# Designing a nanobody against a Leptospira coiled-coil protein

The target is a Leptospira protein annotated as containing a myotonic dystrophy protein kinase coiled-coil domain, and the sequence used may be only one domain of it.

Target: MNRERRGYPHEFKIESVKRYLENGRRAKYTADELGIPESTLREWRDKYMTEIKKETSPVTVKQGKKEFESILKEKEKRIQQLEEEVQILKKSIGIFTKDSRQK

Starting nanobody: QVQLQESGGGLVQPGGSLRLSCAASGSSFTINNMGWYRQAPGKQREQVATIYANGSTKYADSVKGRFTISRDNAKNTVYLQMNSLKPEDTAVYYCNAMVTFSDGSAVYSWGQGTQVTVSS

Backbone model:
């Protein structure tokens, strides 16, 4: 027994929001392209954007973000160490300059 | 309900051409957009070409410049002209359509598929 449906399939709603993104977030253009009201597309955008983001491999994105953050923190530490070393060298140069003049 | 019937598949040599047709039949419907997908053995189904309600088109990068989608609204038929065919175009090609009925309901409908084989 087939139930009669009113409205649009979930798959179409998801694909419509993906097309909206592909079109550079042009809601009116995309709605006209798909043959649906602009307000309907905006409603689907608001409802389904989170689901679409989850489909784009949220586990892989989380893993990559953690690795990237670890690399950033390591590089920040190295930059801080190098900056401190430069300050020590600057002070050493100033001491040499002072010692040369004091005599 | 709506039924989609593909035709035009077959065996062709590399560099050859084929034209696929997909006719929609049924009672009291309007077609919003139609398109072609393909699935090669061991691969996921991928989008090939879509023609939207306003006539705009979208193609997979691998077929741009070689494939052309068109439609005849009076016949509820979409065509895929495939030129410069390559062995990697070998797949089952499926027609799909978003169909709206007079009672306001809508469905995605899929055809049975037609085999395209490009081999020397």
């Amino acid at each position: 027994m087939n139930r009669e449906r009113r409205g649009y399939p979930h798959e179409f709603k998801i694909e419509s929001v993906k097309r909206y993104l592909e079109n550079g977030r042009r809601a009116k253009y995309t709605a006209d392209e798909l043959g649906i009201p602009e307000s309907t597309l905006r409603e689907w955008r608001d409802k389904y954007m989170t689901e679409i983001k989850k489909e784009t491999s949220p586990v892989t994105v989380k893993q990559g973000k953690k690795e990237f953050e670890s690399i950033l923190k390591e590089k920040e530490k190295r930059i801080q160490q190098l900056e401190e070393e430069v300050q020590i060298l600057k002070k050493s140069i100033g001491i040499f300059t002072k010692d040369s003049r004091q005599k | 309900q709506v039924q989609l019937q593909e035709s035009g598949g077959g065996l062709v040599q590399p560099g050859g051409s084929l034209r696929l047709s997909c006719a929609a039949s049924g009672s009291s419907f309007t077609i919003n957009n139609m398109g072609w997908y393909r699935q090669a053995p061991g691969k996921q189904r991928e989008q090939v070409a879509t023609i939207y309600a306003n006539g705009s088109t979208k193609y997979a990068d691998s077929v741009k410049g070689r494939f052309t989608i068109s439609r005849d609204n009076a016949k509820n038929t979409v065509y895929l002209q495939m030129n410069s065919l390559k062995p990697e175009d070998t797949a089952v090609y499926y027609c799909n359509a978003m169909v709206t009925f007079s009672d306001g309901s809508a469905v995605y409908s899929w055809g049975q598929g037609t085999q395209v084989t490009v081999s020397s």

Numbering is sequential along each chain, without an antibody scheme. The site includes a loop from Arg6 to Pro9, helical residues Glu11, Phe12, Arg19, Glu22, Glu33 and Leu34, and the loop at Gly35. The binder's CDR2 faces Arg19, Glu22, Glu33 and Leu34, while CDR3 faces Gly7 through Phe12.

Every structure and outcome here comes from computational prediction, and none is confirmed by experiment. Each trial edits the running best, initially the starting nanobody, and is compared with it.

## Trial 1

Isoleucine in place of Met98, in CDR3, is predicted to be tolerated, with no clear gain. Both side chains rest against the target's Pro9 and Phe12, suggesting that either hydrophobic shape suits this patch. Methionine stays.

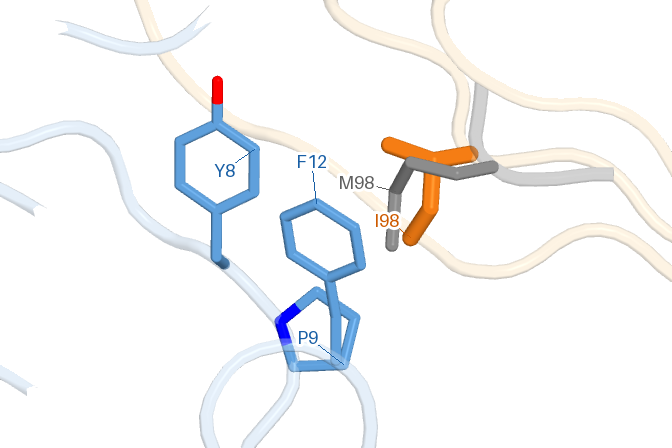
Isoleucine in place of Met98 near Tyr8, Pro9 and Phe12, with the old side chain gray, the new orange and target residues blue. Each close-up shows one of several predicted models, with close polar atoms joined by dashes; the text follows the consensus of the predictions, so the two can differ.

## Trial 2

Serines in place of Asp103 and Tyr108 score far below the running best. The variant cannot be placed reliably on the target. Asp103 only grazes the target's Glu4, whereas Tyr108 covers Glu11 and Phe12, so losing the ring is the likelier cause.

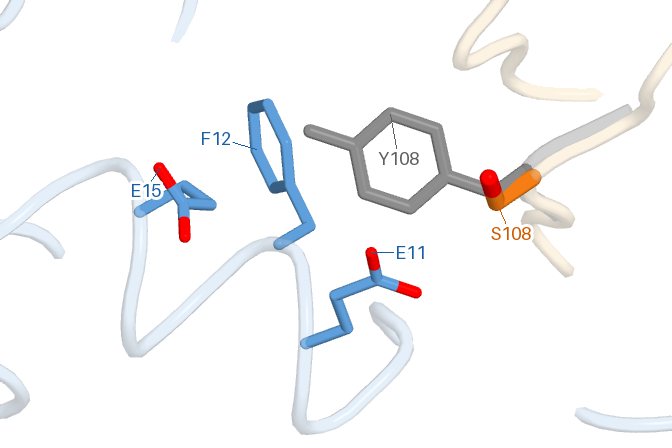
Serine in place of Tyr108, overlaid on the earlier pose, with target Glu11, Phe12 and Glu15.

## Trial 3

Histidines in place of Ala53 and Tyr108, with glutamate in place of Asp103, score level with the running best and are not kept. His53 retains a backbone hydrogen bond to the target's Glu33 and adds contact with Leu34 and Gly35. His108 keeps Glu11 but loses Phe12, and Glu103 finds no lasting partner. Gains and losses may cancel.

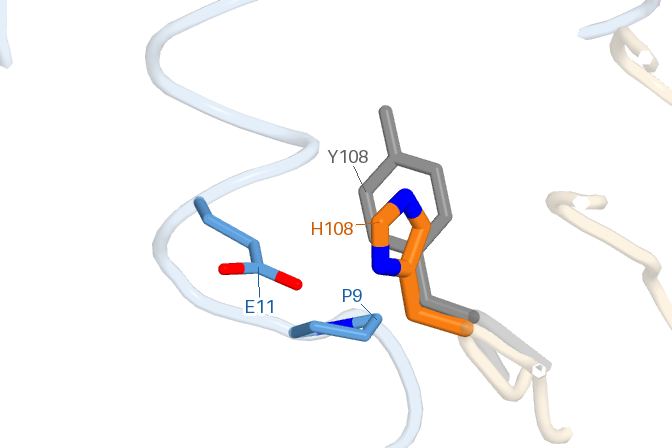
Histidine in place of Tyr108 near target Pro9 and Glu11, with the old binder overlaid on the new pose.

## Trial 4

Arginine in place of Ala53, in CDR2, is predicted to bind better and joins the running best. The contacts do not explain why, since both residues make the same backbone hydrogen bond to the target's Glu33. A positive charge may suit acidic Asp32 and Glu33, though no salt bridge appears.

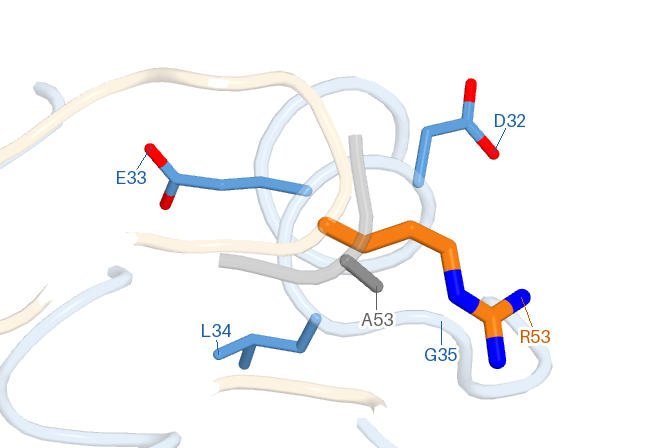
Arginine in place of Ala53, with target Asp32 through Gly35.

## Trial 5

Leucine in place of Asn32, with threonine in place of Tyr108, is predicted to bind worse. In CDR1, Asn32 hydrogen-bonds to the target backbone at Leu34 and Gly35, while leucine can only lean against Phe12 and Gly35. Thr108 just brushes Pro9, where tyrosine covers Pro9, Glu11 and Phe12. Either loss could outweigh a new contact between binder Thr100 and target Tyr8.

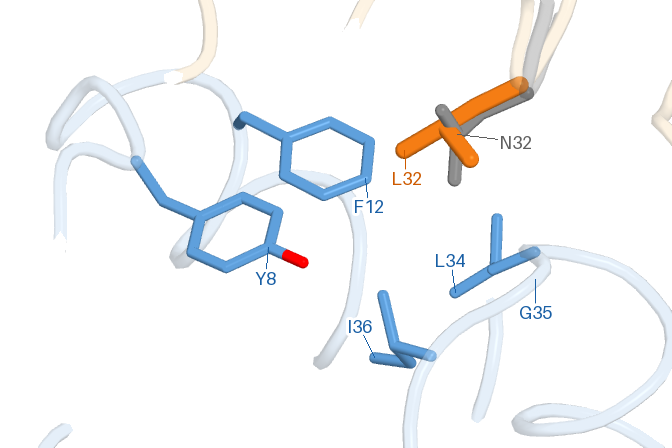
Leucine in place of Asn32, with target Tyr8, Phe12 and Leu34 through Ile36.

## Trial 6

Tyrosine in place of Asn32, lysine in place of Tyr52 and isoleucine in place of Tyr108 are together predicted to be severely damaging. No dependable pose emerges. The edits remove Asn32's amide and both tyrosine rings, including Tyr52's against the target's Arg19, Glu33 and Leu34, so no single cause stands out.

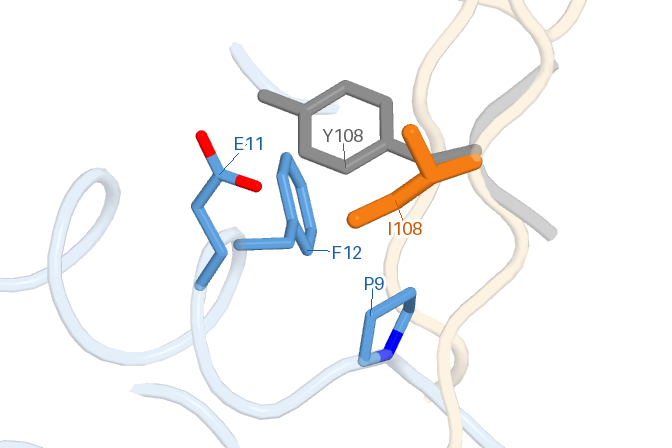
Isoleucine in place of Tyr108, overlaid on the earlier pose, with target Pro9, Glu11 and Phe12.

## Trial 7

With lysine in place of Asn54 and aspartate in place of Thr57, the design scores below the running best. Lys54 adds the target's Asp32 to its Glu33 contact without forming a salt bridge, and position 57 still only skims Arg19. Elsewhere, binder Asn32 settles against Gly35, Met98 trades Pro9 for Tyr8, and Tyr108 loses Glu11. Seemingly complementary charges may have shifted the fit.

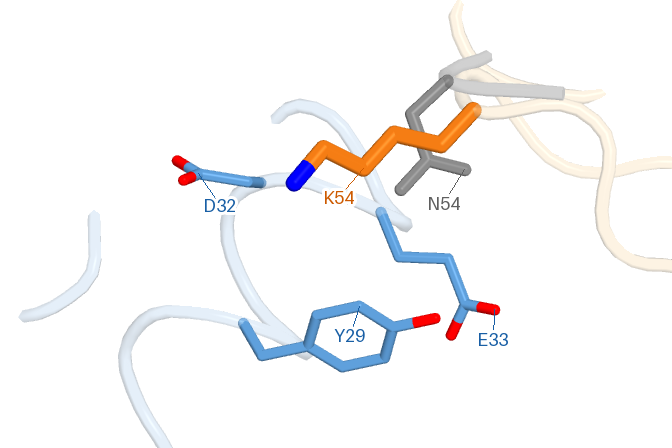
Lysine in place of Asn54, with target Tyr29, Asp32 and Glu33.

## Trial 8

Leucine in place of Gly104 and threonine in place of Val107 are predicted to be advantageous, and both enter the running best. Gly104 has no stable contact, but Leu104 lies against the target's Glu4 and Arg6 and forms a backbone hydrogen bond with Gly7. Position 107 remains marginal to Pro9. Binder Met98 gains Tyr8, while Asn32 loses its bond to Gly35. Closer pairing of CDR3 with the target loop plausibly explains the gain.

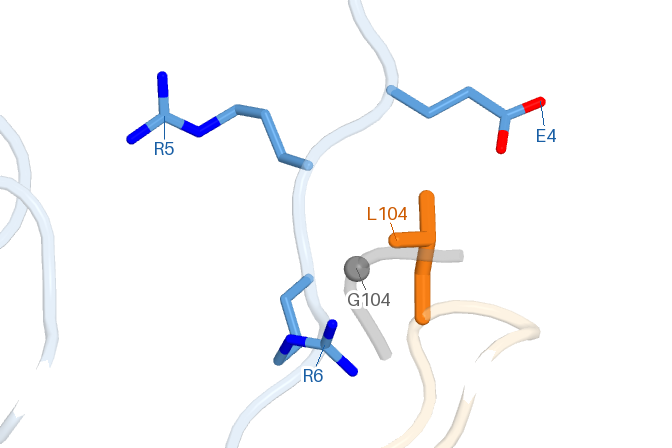
Leucine in place of Gly104, with target Glu4, Arg5 and Arg6.

## Trial 9

Asparagine in place of Ser105 is predicted to bind worse. Serine makes a hydrogen bond involving the backbone with the target's Arg6, whereas asparagine hardly reaches Gly7. Binder Met98 also loses Tyr8. In this version of CDR3, the larger residue seems to loosen the fit.

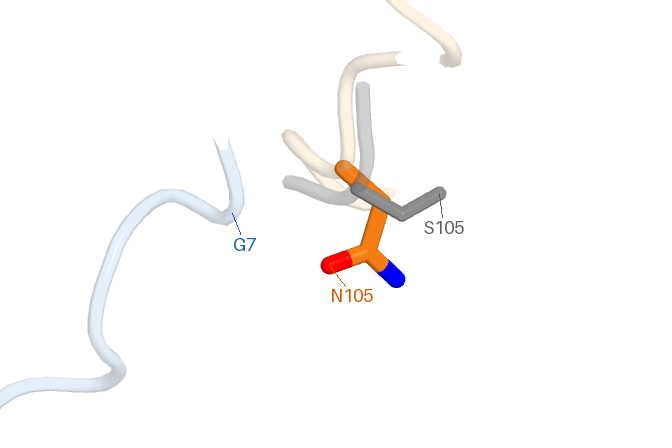
Asparagine in place of Ser105, with target Gly7.

## Trial 10

Serine in place of Asn32, paired with leucine in place of Tyr52, scores far below the running best. The binder's position becomes uncertain. Serine may be too short to reach the backbone of the target's Leu34, and leucine lacks the flat face tyrosine presents to Arg19, Glu33 and Leu34.

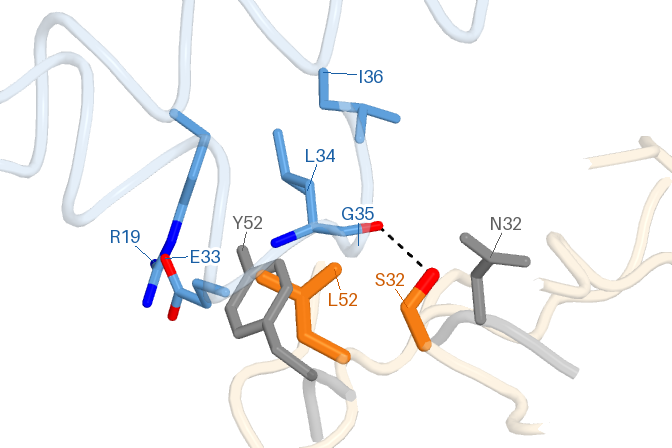
Leucine in place of Tyr52 and serine in place of Asn32, with target Arg19 and Glu33 through Ile36.

## Trial 11

Leucine in place of Tyr52, now with glutamine in place of Asn54, is predicted to bind much worse. Again no convincing complex forms. Asn32 is intact this time, which points toward the shared loss of Tyr52, although lengthening residue 54 beside the target's Glu33 could contribute.

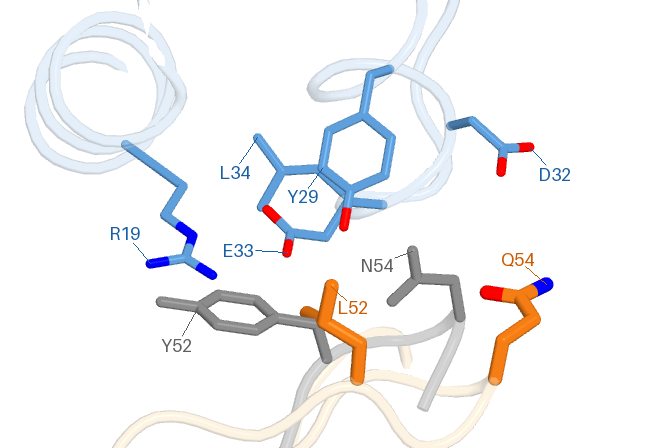
Leucine in place of Tyr52 and glutamine in place of Asn54, overlaid on the earlier pose, with target Arg19, Tyr29 and Asp32 through Leu34.

## Trial 12

Proline in place of Tyr52, arginine in place of Ser56 and tyrosine in place of Met98 are predicted to be highly damaging. Without a trustworthy pose, the reasons are guesses. Proline may distort CDR2, the serine hydroxyl that bonds to the target's Glu33 is gone, and Tyr98 may crowd Tyr8, Pro9 and Phe12.

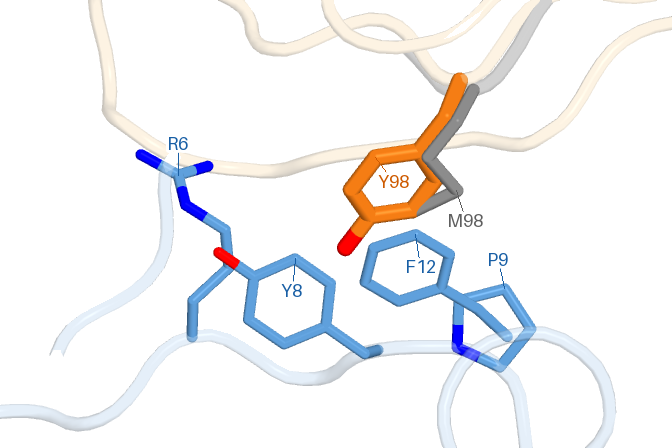
Tyrosine in place of Met98, overlaid on the earlier pose, with target Arg6, Tyr8, Pro9 and Phe12.

## Trial 13

Glycines in place of Leu104 and Ala106, with asparagine in place of Ser105, score above the running best, and all are carried forward. Position 104 gives up its close contacts and its bond to the target's Gly7. Gly106 loses alanine's packing against Arg6 and Tyr8 but keeps its own backbone bond to Gly7, and Asn105 trades serine's bond with Arg6 for one to the Gly7 backbone. Further hydrogen bonds link binder Asn32 to Gly35, Asn54 to Tyr29 and Thr100 to Tyr8.

Asn105 is unfavorable on its own in trial 9, so the flanking glycines may supply the flexibility it needs.

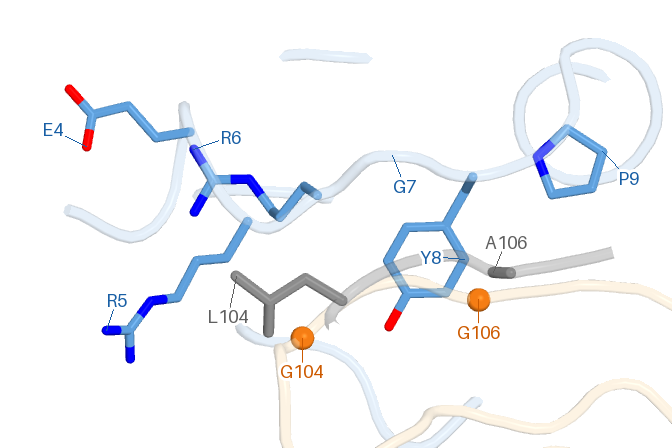
Glycines in place of Ala106 and Leu104, with target Glu4 through Pro9.

## Trial 14

Tryptophan in place of Asn105 and histidine in place of Tyr108 are predicted to bind far worse. Trp105 rests on the target's Arg6 but forfeits the Gly7 hydrogen bond. His108 loses Pro9 and only grazes Glu11, Phe12 and Glu15. His108 is tolerated in the combination of trial 3, so tryptophan or the altered loop may account for the difference.

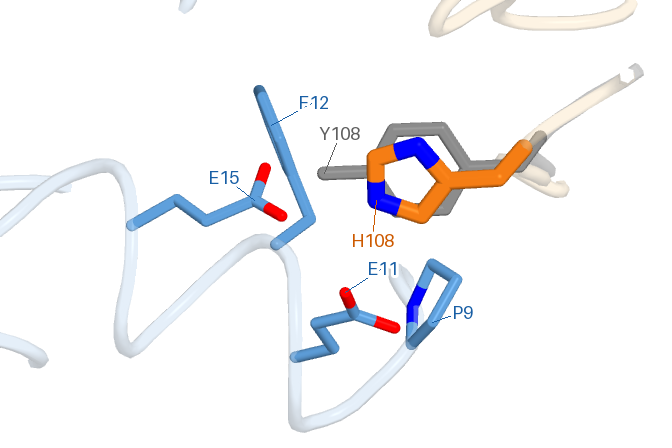
Histidine in place of Tyr108, with target Pro9, Glu11, Phe12 and Glu15.

## Trial 15

Glycine in place of Tyr52 and arginine in place of Tyr108 score far below the running best. The model finds no settled arrangement. Arginine might seem suited to the target's Glu11, but the pair strips an aromatic ring from each side of the interface.

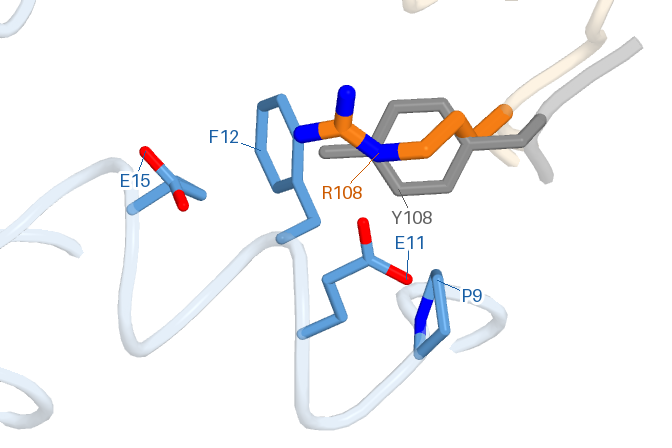
Arginine in place of Tyr108, with target Pro9, Glu11, Phe12 and Glu15.

## Trial 16

Valine in place of Asn32, tryptophan in place of Asn33 and tyrosine in place of Ser56 are predicted to be very damaging. The docking is unreliable. Valine's side chain cannot hydrogen-bond to the target's Leu34 and Gly35. The large rings may also fit poorly where Asn33 skims Phe12 and Leu34 and where Ser56 bonds to Glu33.

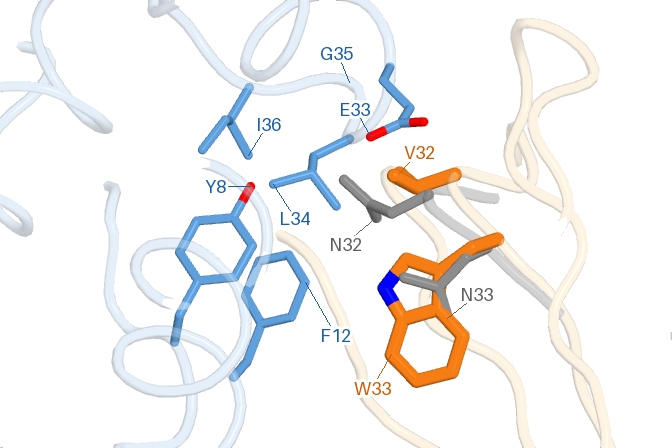
Valine in place of Asn32 and tryptophan in place of Asn33, overlaid on the earlier pose, with target Tyr8, Phe12 and Glu33 through Ile36.

## Trial 17

With glutamine in place of Tyr52, glycine in place of Arg53 and aspartate in place of Met98, the design is predicted to bind much worse. No credible pose remains. Besides removing Tyr52's ring and Arg53's side chain, now against the target's Gly35, the edits direct a charge toward Tyr8, Pro9 and Phe12, where burial would probably be costly.

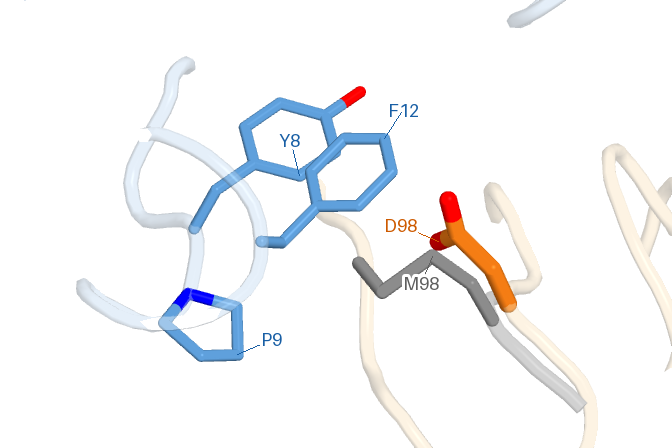
Aspartate in place of Met98, overlaid on the earlier pose, with target Tyr8, Pro9 and Phe12.

## What this target wants

The overall best comes from trial 13 and differs from the start by Arg53, Asn105, Gly106 and Thr107. It is predicted to bind far better than the starting nanobody, with moderate confidence in its interface.

Final nanobody: QVQLQESGGGLVQPGGSLRLSCAASGSSFTINNMGWYRQAPGKQREQVATIYRNGSTKYADSVKGRFTISRDNAKNTVYLQMNSLKPEDTAVYYCNAMVTFSDGNGTYSWGQGTQVTVSS

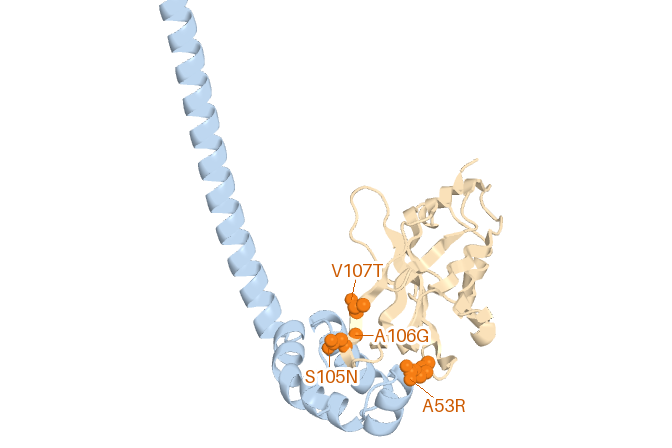
The final complex, with the target pale blue, the binder pale orange and side chains that differ from the start as orange spheres.

Around the target's Glu33 and Leu34, the predictions favor an aromatic Tyr52, arginine at 53, and compact hydrogen-bonding side chains at binder positions 32, 54 and 56. Binder Lys58 forms a salt bridge with Glu22, though it is never varied.

Against the target's Pro9 and Phe12, they favor hydrophobic methionine or isoleucine at 98 and tyrosine at 108. Along the target loop, they favor a flexible Gly104–Asn105–Gly106 segment bonding to the Gly7 backbone, with Thr100 bonding to Tyr8.

The predictions discourage replacing Tyr52 or Asn32, putting small or aliphatic residues at 108, placing bulk at 56, adding charge at 98, and introducing Asn105 without its neighboring glycines. All but the last warning rest on combined edits, so the individual causes remain inferences.